Minibinder variants against an XdhC family protein

A phenylalanine in a surface loop is the landmark of this site on an XdhC family protein from Gammaproteobacteria, offering an aromatic face to a 65-residue minibinder. The structures and binding outcomes described here are all computed predictions, not measurements.

Target sequence: MQGSQLDVLKGCHDCLNSGNRVTLVSVVKTWGTSPRPVGSLLAVADDGRFYGSVSGGCVEEDLIRELINNPVSSPQQFIYGETQEERHRFGLPCGGALELIAEPLSKLDEVEVLITAIEQRKTVTRSLNVDNGQVSVSPWEAEEPELIQFENHTYWKNVIGPQWRLVIVGAGETGRFLAEFAQGLGFSIVVSDPRPDYRNNWLMKDIPLAEGFPDDVIDSLNIDKRTAIVTVAHDPKVDDMALLTALKSEAFYIGALGSKLNNKNRRARLMEHFDFTQEQVNHLHGPVGIDIGSKTPSEIAISILAEIIATKNGKT

Starting binder sequence: MSKKKKYYFEIKYTLLNDDGVRRTKIVKLKFDNIPTTDQDVVDVIIGFTPSVFSGPKLLSAKRLD

Folding the sequences together gives this model.
């Protein structure tokens, strides 16, 4: 999550605007428990700024120093962990190897195209000819990043896509902790609460409240499969209004606070007058969150985010 | 077990929030019996309308089936 593609590309943009040289590094092969999967990015500027990660701290100091001291002029492969000595030196697991491609990045408009696609919530394929450095960006045709051979050339195809998004209905204490913690996880965050007292007391300047009714806010976002929606207003009518739209959306996760009984009754109310299928209502995670014995709003926020992450990663 | 017939309506109504903005909303509702008064429909809407919004005003109830 951390070091999102968007964050790295925005860092590239800032460095290029400053007149600095930028090297973009992609993870093309790694070990199964690596904290940075295939397709992860690192950007290194010639002034020492860097964004993202390729190994979660194992090789970054060595790699960044190398790229600053000996900048690449064309795509170049780097491999860490080929020997047992290297694995010990860099703290890599037994049999662990990390394969990277570093490339010079100079064209501001290429970076801007990728940023625009992500901000429009579009997925694109970035194809690098490893032999000559040519880059093309095309509609999403690959499901996963891959290194391929085609017509005597090697291509690195990366999938560049939107941030995971969390929509929070309820600007109270739980909603604030959710927003704060999810921001640290690299989520794009939207908060909605129609209640004046909560709106007037919302002080997070970097996460402004969305205007409008919670159901209208959700409609306006064009909810996609990379969006989670949680209702934590502790006001059944506020939460239920949002759920009327959320439960008909493509969100990968929809959750609501409340006891098992409250949520059973909520599901019945939703089906009484509204045209929901049982499958749509069954998508609701209510009570929201993994049972960790949470007692405080911050602990409850952790419980909720743990369940969202588990669902996002296919572990539930 | 047999299921009772449901009656479906497209409901157009307005809400006013506390910032003075009145918005039109459209919702599909189902009922066990055909509503006999406008208030029967408004009561369902009130049940799902946060109290911070001024009372719903029904504009139309159009039968879909």
């Amino acid at each position: 999550m951390q070091g999102s593609q968007l964050d790295v590309l925005k860092g590239c943009h800032d460095c290029l605007n400053s007149g600095n040289r930028v090297t973009l590094v992609s993870v093309v092969k790694t070990w199964g428990t690596s904290p940075r999967p295939v397709g992860s990015l690192l950007a290194v500027a010639d002034d020492g700024r860097f964004y993202g990660s390729v190994s979660g701290g194992c090789v970054e100091e060595d790699l960044i120093r190398e790229l600053i001291n000996n900048p690449v002029s064309s795509p170049q492969q780097f491999i860490y962990g080929e020997t047992q000595e290297e694995r010990h030196r860099f703290g890599l697991p037994c049999g662990g190897a990390l394969e990277l491609i570093a490339e010079p990045l100079s064209k501001l408009d290429e970076v801007e195209v990728l940023i625009t696609a992500i901000e429009q919530r579009k997925t694109v394929t970035r194809s690098l000819n490893v032999d000559n450095g040519q880059v093309s960006v095309s509609p999403w045709e690959a499901e996963e990043p891959e290194l391929i051979q085609f017509e005597n050339h090697t291509y690195w195809k990366n999938v560049i896509g939107p941030q995971w998004r969390l929509v929070i209905v309820g600007a109270g204490e739980t909603g604030r902790f959710l927003a704060e913690f999810a921001q640290g996880l690299g989520f794009s965050i939207v908060v909605s609460d129609p209640r004046p007292d909560y709106r007037n007391n919302w002080l997070m300047k970097d996460i402004p409240l969305a205007e409008g009714f919670p159901d209208d806010v959700i409609d306006s976002l064009n909810i996609d499969k990379r969006t989670a929606i949680v209702t934590v207003a502790h006001d059944p009518k506020v939460d239920d209004m949002a759920l009327l739209t959320a439960l008909k959306s493509e969100a990968f996760y929809i959750g609501a606070l409340g006891s098992k009984l409250n949520n059973k009754n909520r599901r019945a109310r939703l089906m009484e007058h509204f045209d929901f299928t049982q499958e749509q209502v069954n998508h609701l995670h209510g009570p929201v969150g993994i049972d960790i014995g949470s007692k405080t709003p911050s602990e409850i926020a952790i419980s909720i985010l743990a369940e969202i992450i588990a669902t996002k990663n296919g572990k539930t | 077990m047999s299921k009772k017939k449901k009656y479906y309506f497209e409901i157009k109504y307005t809400l006013l929030n506390d910032d003075g903005v009145r918005r039109t909303k459209i919702v599909k509702l189902k009922f066990d019996n055909i509503p006999t008064t406008d208030q029967d429909v408004v009561d369902v809407i009130i049940g799902f309308t946060p109290s911070v919004f001024s009372g719903p005003k029904l504009l139309s109830a159009k039968r879909l089936d």

That landmark is target Phe213, contacted at the start by binder Leu15, Asn17, Arg23, Lys25 and Phe53. The binder's second strand runs along target His273, Phe274 and Asp275, while the loop after its helix meets target Pro194 to Pro196, Lys237, Val238 and Met241. Throughout, residues numbered up to 65 are the binder's and higher numbers are the target's. Each candidate is made from, and compared with, the current lead, initially the starting design.

1. R23K+T49F changes an arginine resting on target Phe213 and a loop threonine that grazes Lys237. The pair is predicted to weaken binding and is dropped. No reliable bound arrangement emerges, so contacts cannot show which mutation is responsible.

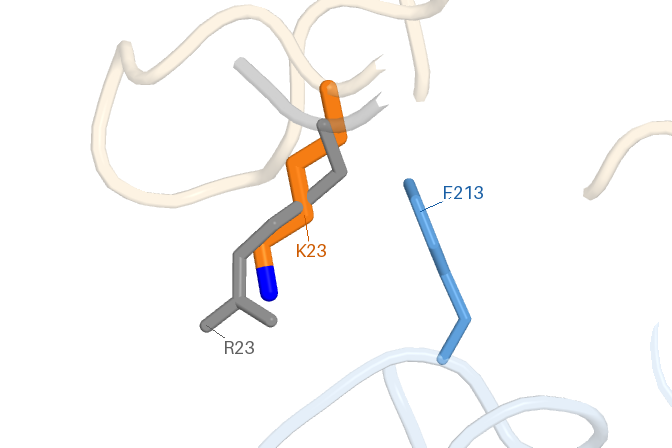
R23K beside target Phe213, with the old side chain in gray, the new one in orange and the target in blue. In every panel, a dashed line is a polar contact in that particular model; the text goes by what most predictions agree on, which may be fewer bonds.

2. V27I+F48S enlarges a valine touching target Phe274 and shrinks a helix phenylalanine lying against Asp240, Arg269 and Phe274. This candidate underperforms in silico, leaving the lead unchanged. Its placement on the target is uncertain. Replacing a large nonpolar ring with serine is a plausible cause, though V27I may contribute.

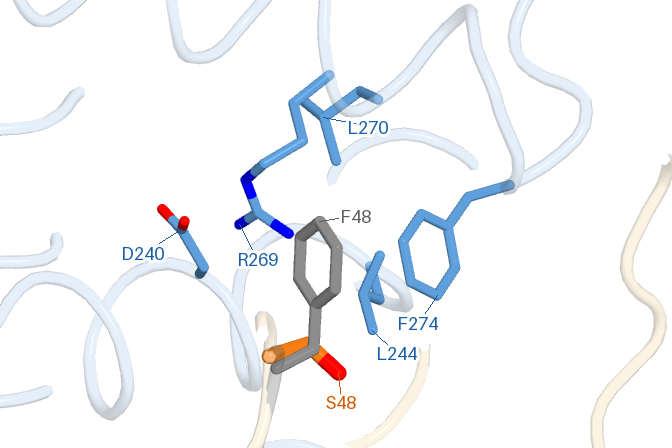
F48S with target Asp240, Leu244, Arg269, Leu270 and Phe274.

3. F48M alone replaces the same ring, next to target Asp240, Arg269 and Phe274. Predicted binding is essentially unchanged, and Phe48 stays. Methionine keeps only the Phe274 contact, suggesting that nonpolar contact there matters more than aromaticity.

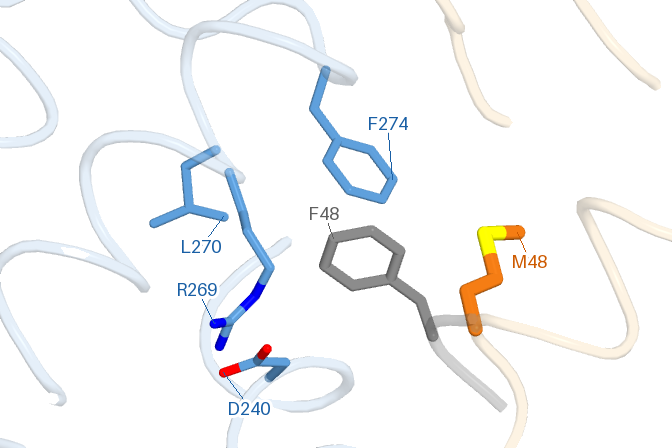
F48M with target Asp240, Arg269, Leu270 and Phe274.

4. D18P replaces a loop aspartate that only brushes target Pro196. The result is a large predicted gain, and this becomes the current lead. Pro18 settles against Pro196 in place of binder Val52, and the backbone hydrogen bond to target Lys237 passes from Ile46 to Gly47. Proline probably suits the nonpolar ring better than a carboxylate does, and may also stiffen the loop.

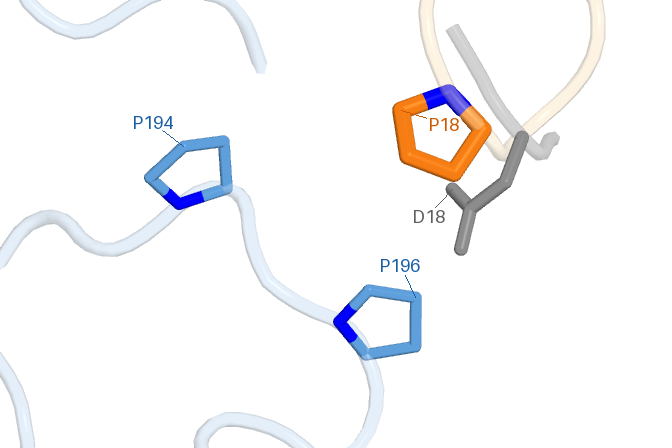
D18P with target Pro194 and Pro196.

5. Y13F+F48N alters a first-strand tyrosine with no persistent target contact and the phenylalanine that, in this lead, touches target Phe274. The combination is predicted to impair binding severely and is discarded. There is no dependable model of the complex. A polar amide may be a poor partner for Phe274, but its effect cannot be separated from that of Y13F.

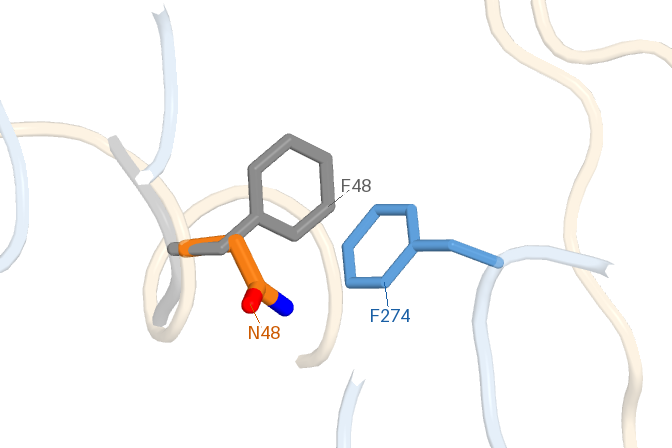
F48N beside target Phe274.

6. G47W puts tryptophan at a helix glycine whose backbone hydrogen-bonds to target Lys237. It underperforms by a wide margin in silico, so glycine remains. The hydrogen bond survives and the indole reaches Arg269 and His273, while binder Lys6 loses its salt bridge to Glu272. The bulk may force the binder to sit differently despite the added contacts.

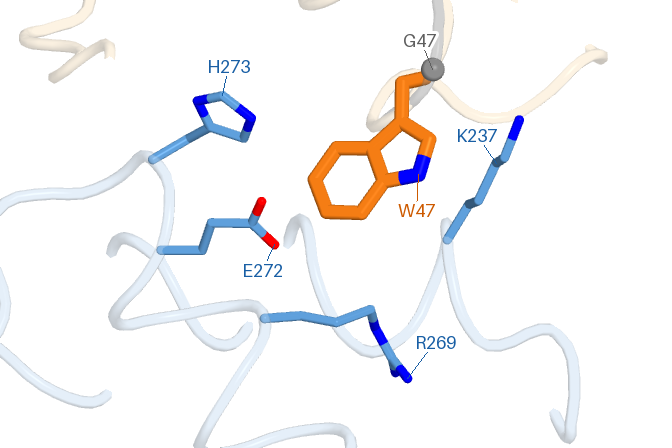
G47W with target Lys237, Arg269, Glu272 and His273.

7. K28R+G47A changes a lysine lying against target Asp275 and the glycine bonded to Lys237. A predicted loss follows, and the lead stands. Arg28 forms a salt bridge with Asp275 and Ala47 retains the backbone bond, but binder Asp32 comes close to the likewise negative Glu272. That repulsion, or poor tolerance of a side chain at position 47, could outweigh the new bridge.

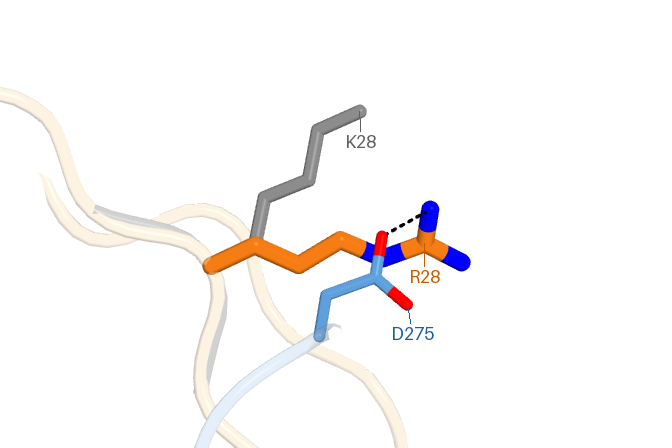
K28R beside target Asp275.

8. L15I+N17M changes two first-strand residues that both touch target Phe213. Together they are predicted to weaken binding, and neither is kept. Both replacements still reach Phe213, and the second strand gains contact with His273, but the Lys6 bridge to Glu272 and the Gly47 bond to Lys237 disappear. Reshaping the surface over Phe213 may shift the binder at a cost elsewhere.

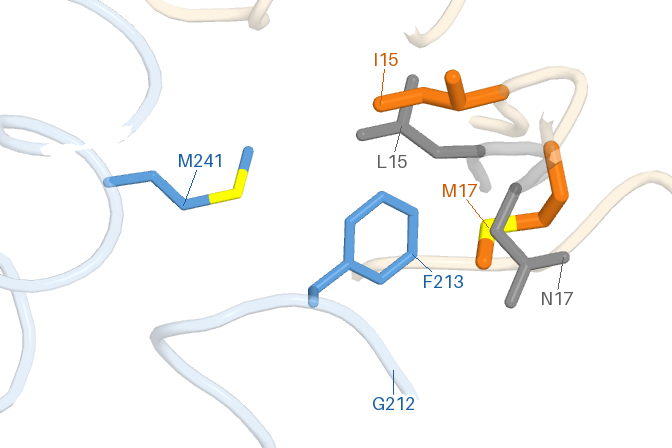
L15I+N17M with target Gly212, Phe213 and Met241.

9. V52W enlarges a loop valine that meets target Pro194 and Arg195. The predicted loss is large, and valine is retained. Tryptophan extends to Asp235 and Val238, but Leu15 leaves Phe213, Pro18 leaves Pro196 and the Lys6 bridge breaks. The large ring seems to displace useful packing, and a new salt bridge from Arg23 to Asp215 apparently cannot compensate.

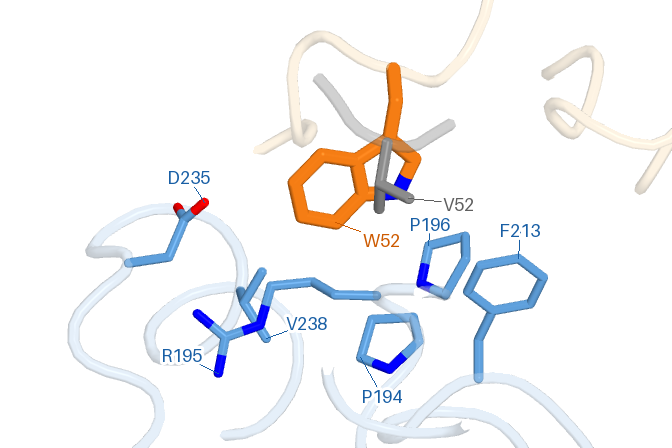
V52W with target Pro194, Arg195, Pro196, Phe213, Asp235 and Val238.

10. Y8L+K28R replaces a first-strand tyrosine lacking stable target contact and the lysine beside target Asp275. This candidate outperforms the current lead in silico and takes its place. Leu8 and Lys30 now touch Asp275 and Arg28 forms a salt bridge with it, while the Lys6 bridge to Glu272 is lost. Arg28 makes the same bridge in candidate 7, so the difference probably lies in adding Leu8, keeping Gly47, or both.

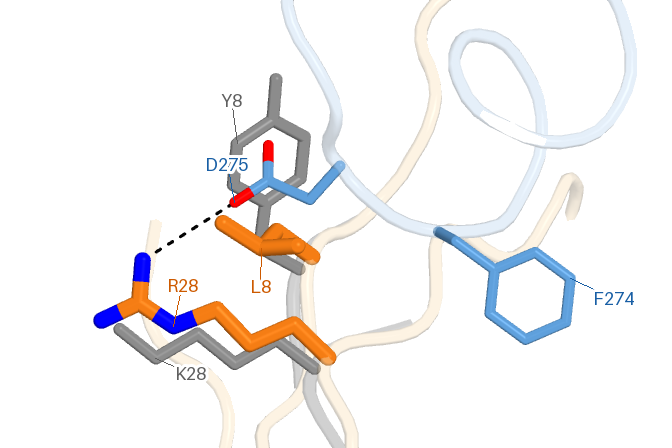
Y8L+K28R with target Phe274 and Asp275.

11. F53L trims a loop phenylalanine nestled among target Pro194, Phe213 and Met241. The mutation is predicted to impair binding and is not adopted. Leucine makes no lasting target contact, Pro18 parts from Pro196, and Arg23 loses both Phe213 and a salt bridge to Asp216. The ring's reach and flat shape are probably needed to fill this hydrophobic patch.

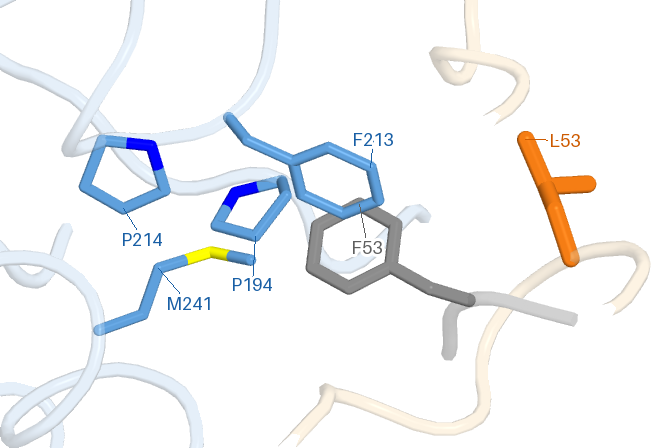
F53L with target Pro194, Phe213, Pro214 and Met241.

12. N17L+L29Y changes the asparagine on target Phe213 and a second-strand leucine on Phe274. The pair is predicted to strengthen binding, and both mutations join the lead. Leu17 covers Gly212 as well as Phe213. Tyr29 keeps Phe274 while packing against and hydrogen-bonding to His273, which also gains a bond from the Lys30 backbone. Either mutation could account for the gain, which comes despite losses that include the Lys30 bond to the Met271 backbone.

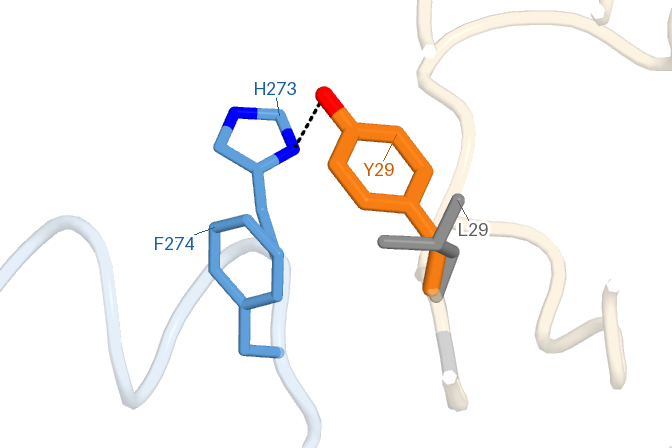
L29Y with target His273 and Phe274.

13. V27H+P50L replaces the valine against target Phe274 and a loop proline seated on Lys237, Val238 and Met241. Predicted binding weakens sharply, and the pair is set aside. His27 touches Leu244 instead of Phe274, and Leu50 trades Met241 for Pro194. Pro18 also loses Pro196, and Gly47 its bond to Lys237. A looser loop and a more polar side chain near Phe274 are both plausible causes.

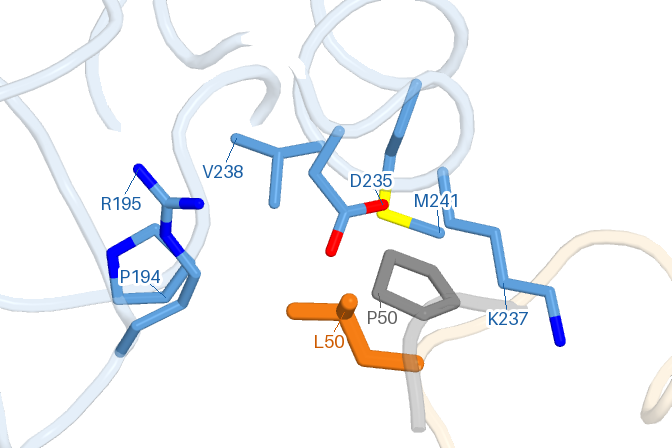
P50L with target Pro194, Arg195, Asp235, Lys237, Val238 and Met241.

14. L17D+F48N puts polar groups in place of the leucine on target Gly212 and Phe213 and the phenylalanine on Phe274. The outcome is a predicted loss, so the lead holds. Asp17 still touches Phe213 and Asn48 still touches Phe274, but contact with Gly212 goes, as does that of Pro18 with Pro196. Both new side chains probably give up water without finding good polar partners on these rings.

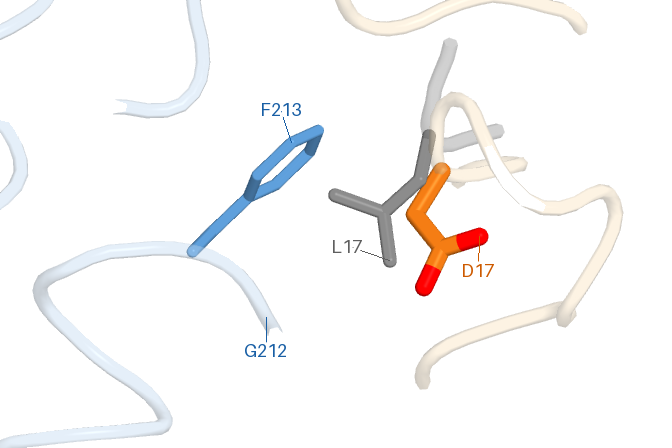
L17D with target Gly212 and Phe213.

15. D32S+F53Y changes a loop aspartate that skims target His273 and adds a hydroxyl to the ring among Pro194, Phe213 and Met241. The candidate underperforms in silico and goes no further. Ser32 has no consistent target contact, and Tyr53 keeps the same neighbours. The contacts do not explain the loss, although burying a hydroxyl could be costly.

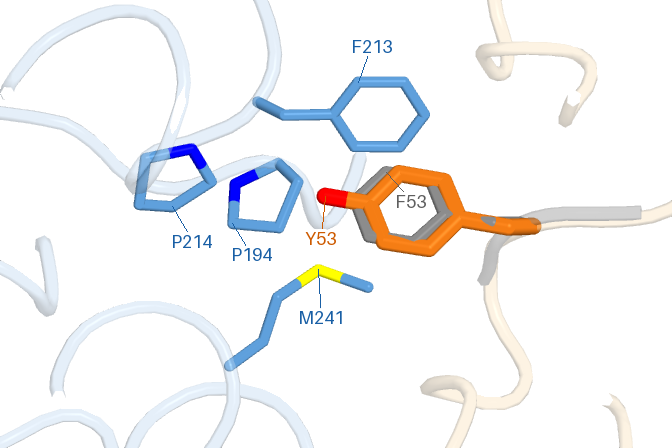
F53Y with target Pro194, Phe213, Pro214 and Met241.

16. K6V+F53Y pairs that same ring change with replacement of a loop lysine touching target Glu272. Here the predicted loss is large, and neither mutation is retained. Val6 no longer holds the target, while Tyr53 again preserves the ring's contacts. The steeper drop than in candidate 15 suggests that a positive charge near Glu272 is useful, though K6V is not tested alone.

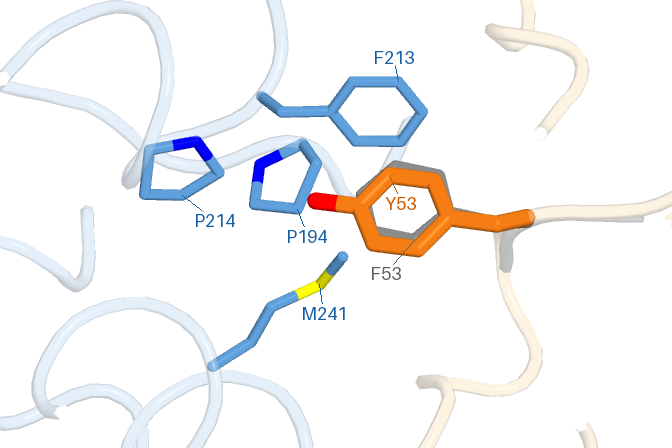
F53Y among target Pro194, Phe213, Pro214 and Met241.

The best design overall is candidate 12, which carries Y8L+N17L+D18P+K28R+L29Y. It is predicted to improve binding greatly over the start, and its interface is modelled with confidence.

Final binder sequence: MSKKKKYLFEIKYTLLLPDGVRRTKIVRYKFDNIPTTDQDVVDVIIGFTPSVFSGPKLLSAKRLD

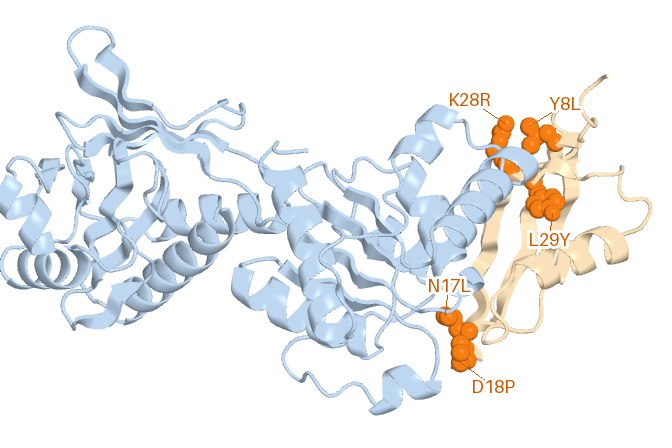
The whole final complex, with the target in pale blue, the binder in pale orange and side chains that differ from the start as orange spheres.

The predictions favor nonpolar coverage of target Phe213 and its surroundings: leucines at binder positions 15 and 17, proline at 18 against Pro196, and phenylalanine at 53 among Pro194, Phe213 and Met241. Pro18 and Phe53 have the clearest support, since single mutations isolate them. At the edge of this patch, binder Arg23 and Lys25 lie on Phe213, with Lys25 also pairing with Asp215 and Asp216.

Along target Glu272 to Asp275, the favored design combines Val27 and a sizeable nonpolar residue at 48, phenylalanine or methionine, on Phe274 with hydrogen bonds from Tyr29 and the Lys30 backbone to His273. Positive side chains at 6, 28 and 30 face the acidic residues, and Leu8 adds packing on Asp275. Most of these preferences rest on paired mutations or modelled contacts alone.

The predictions also favor keeping the helix and following loop compact, with Gly47, Pro50 and Val52. They argue against tryptophan at 47 or 52 and leucine at 53, and more tentatively against small polar residues at 48, aspartate at 17 and tyrosine at 53. On this target, extra bulk is best avoided where it displaces existing contacts, even if it makes new ones.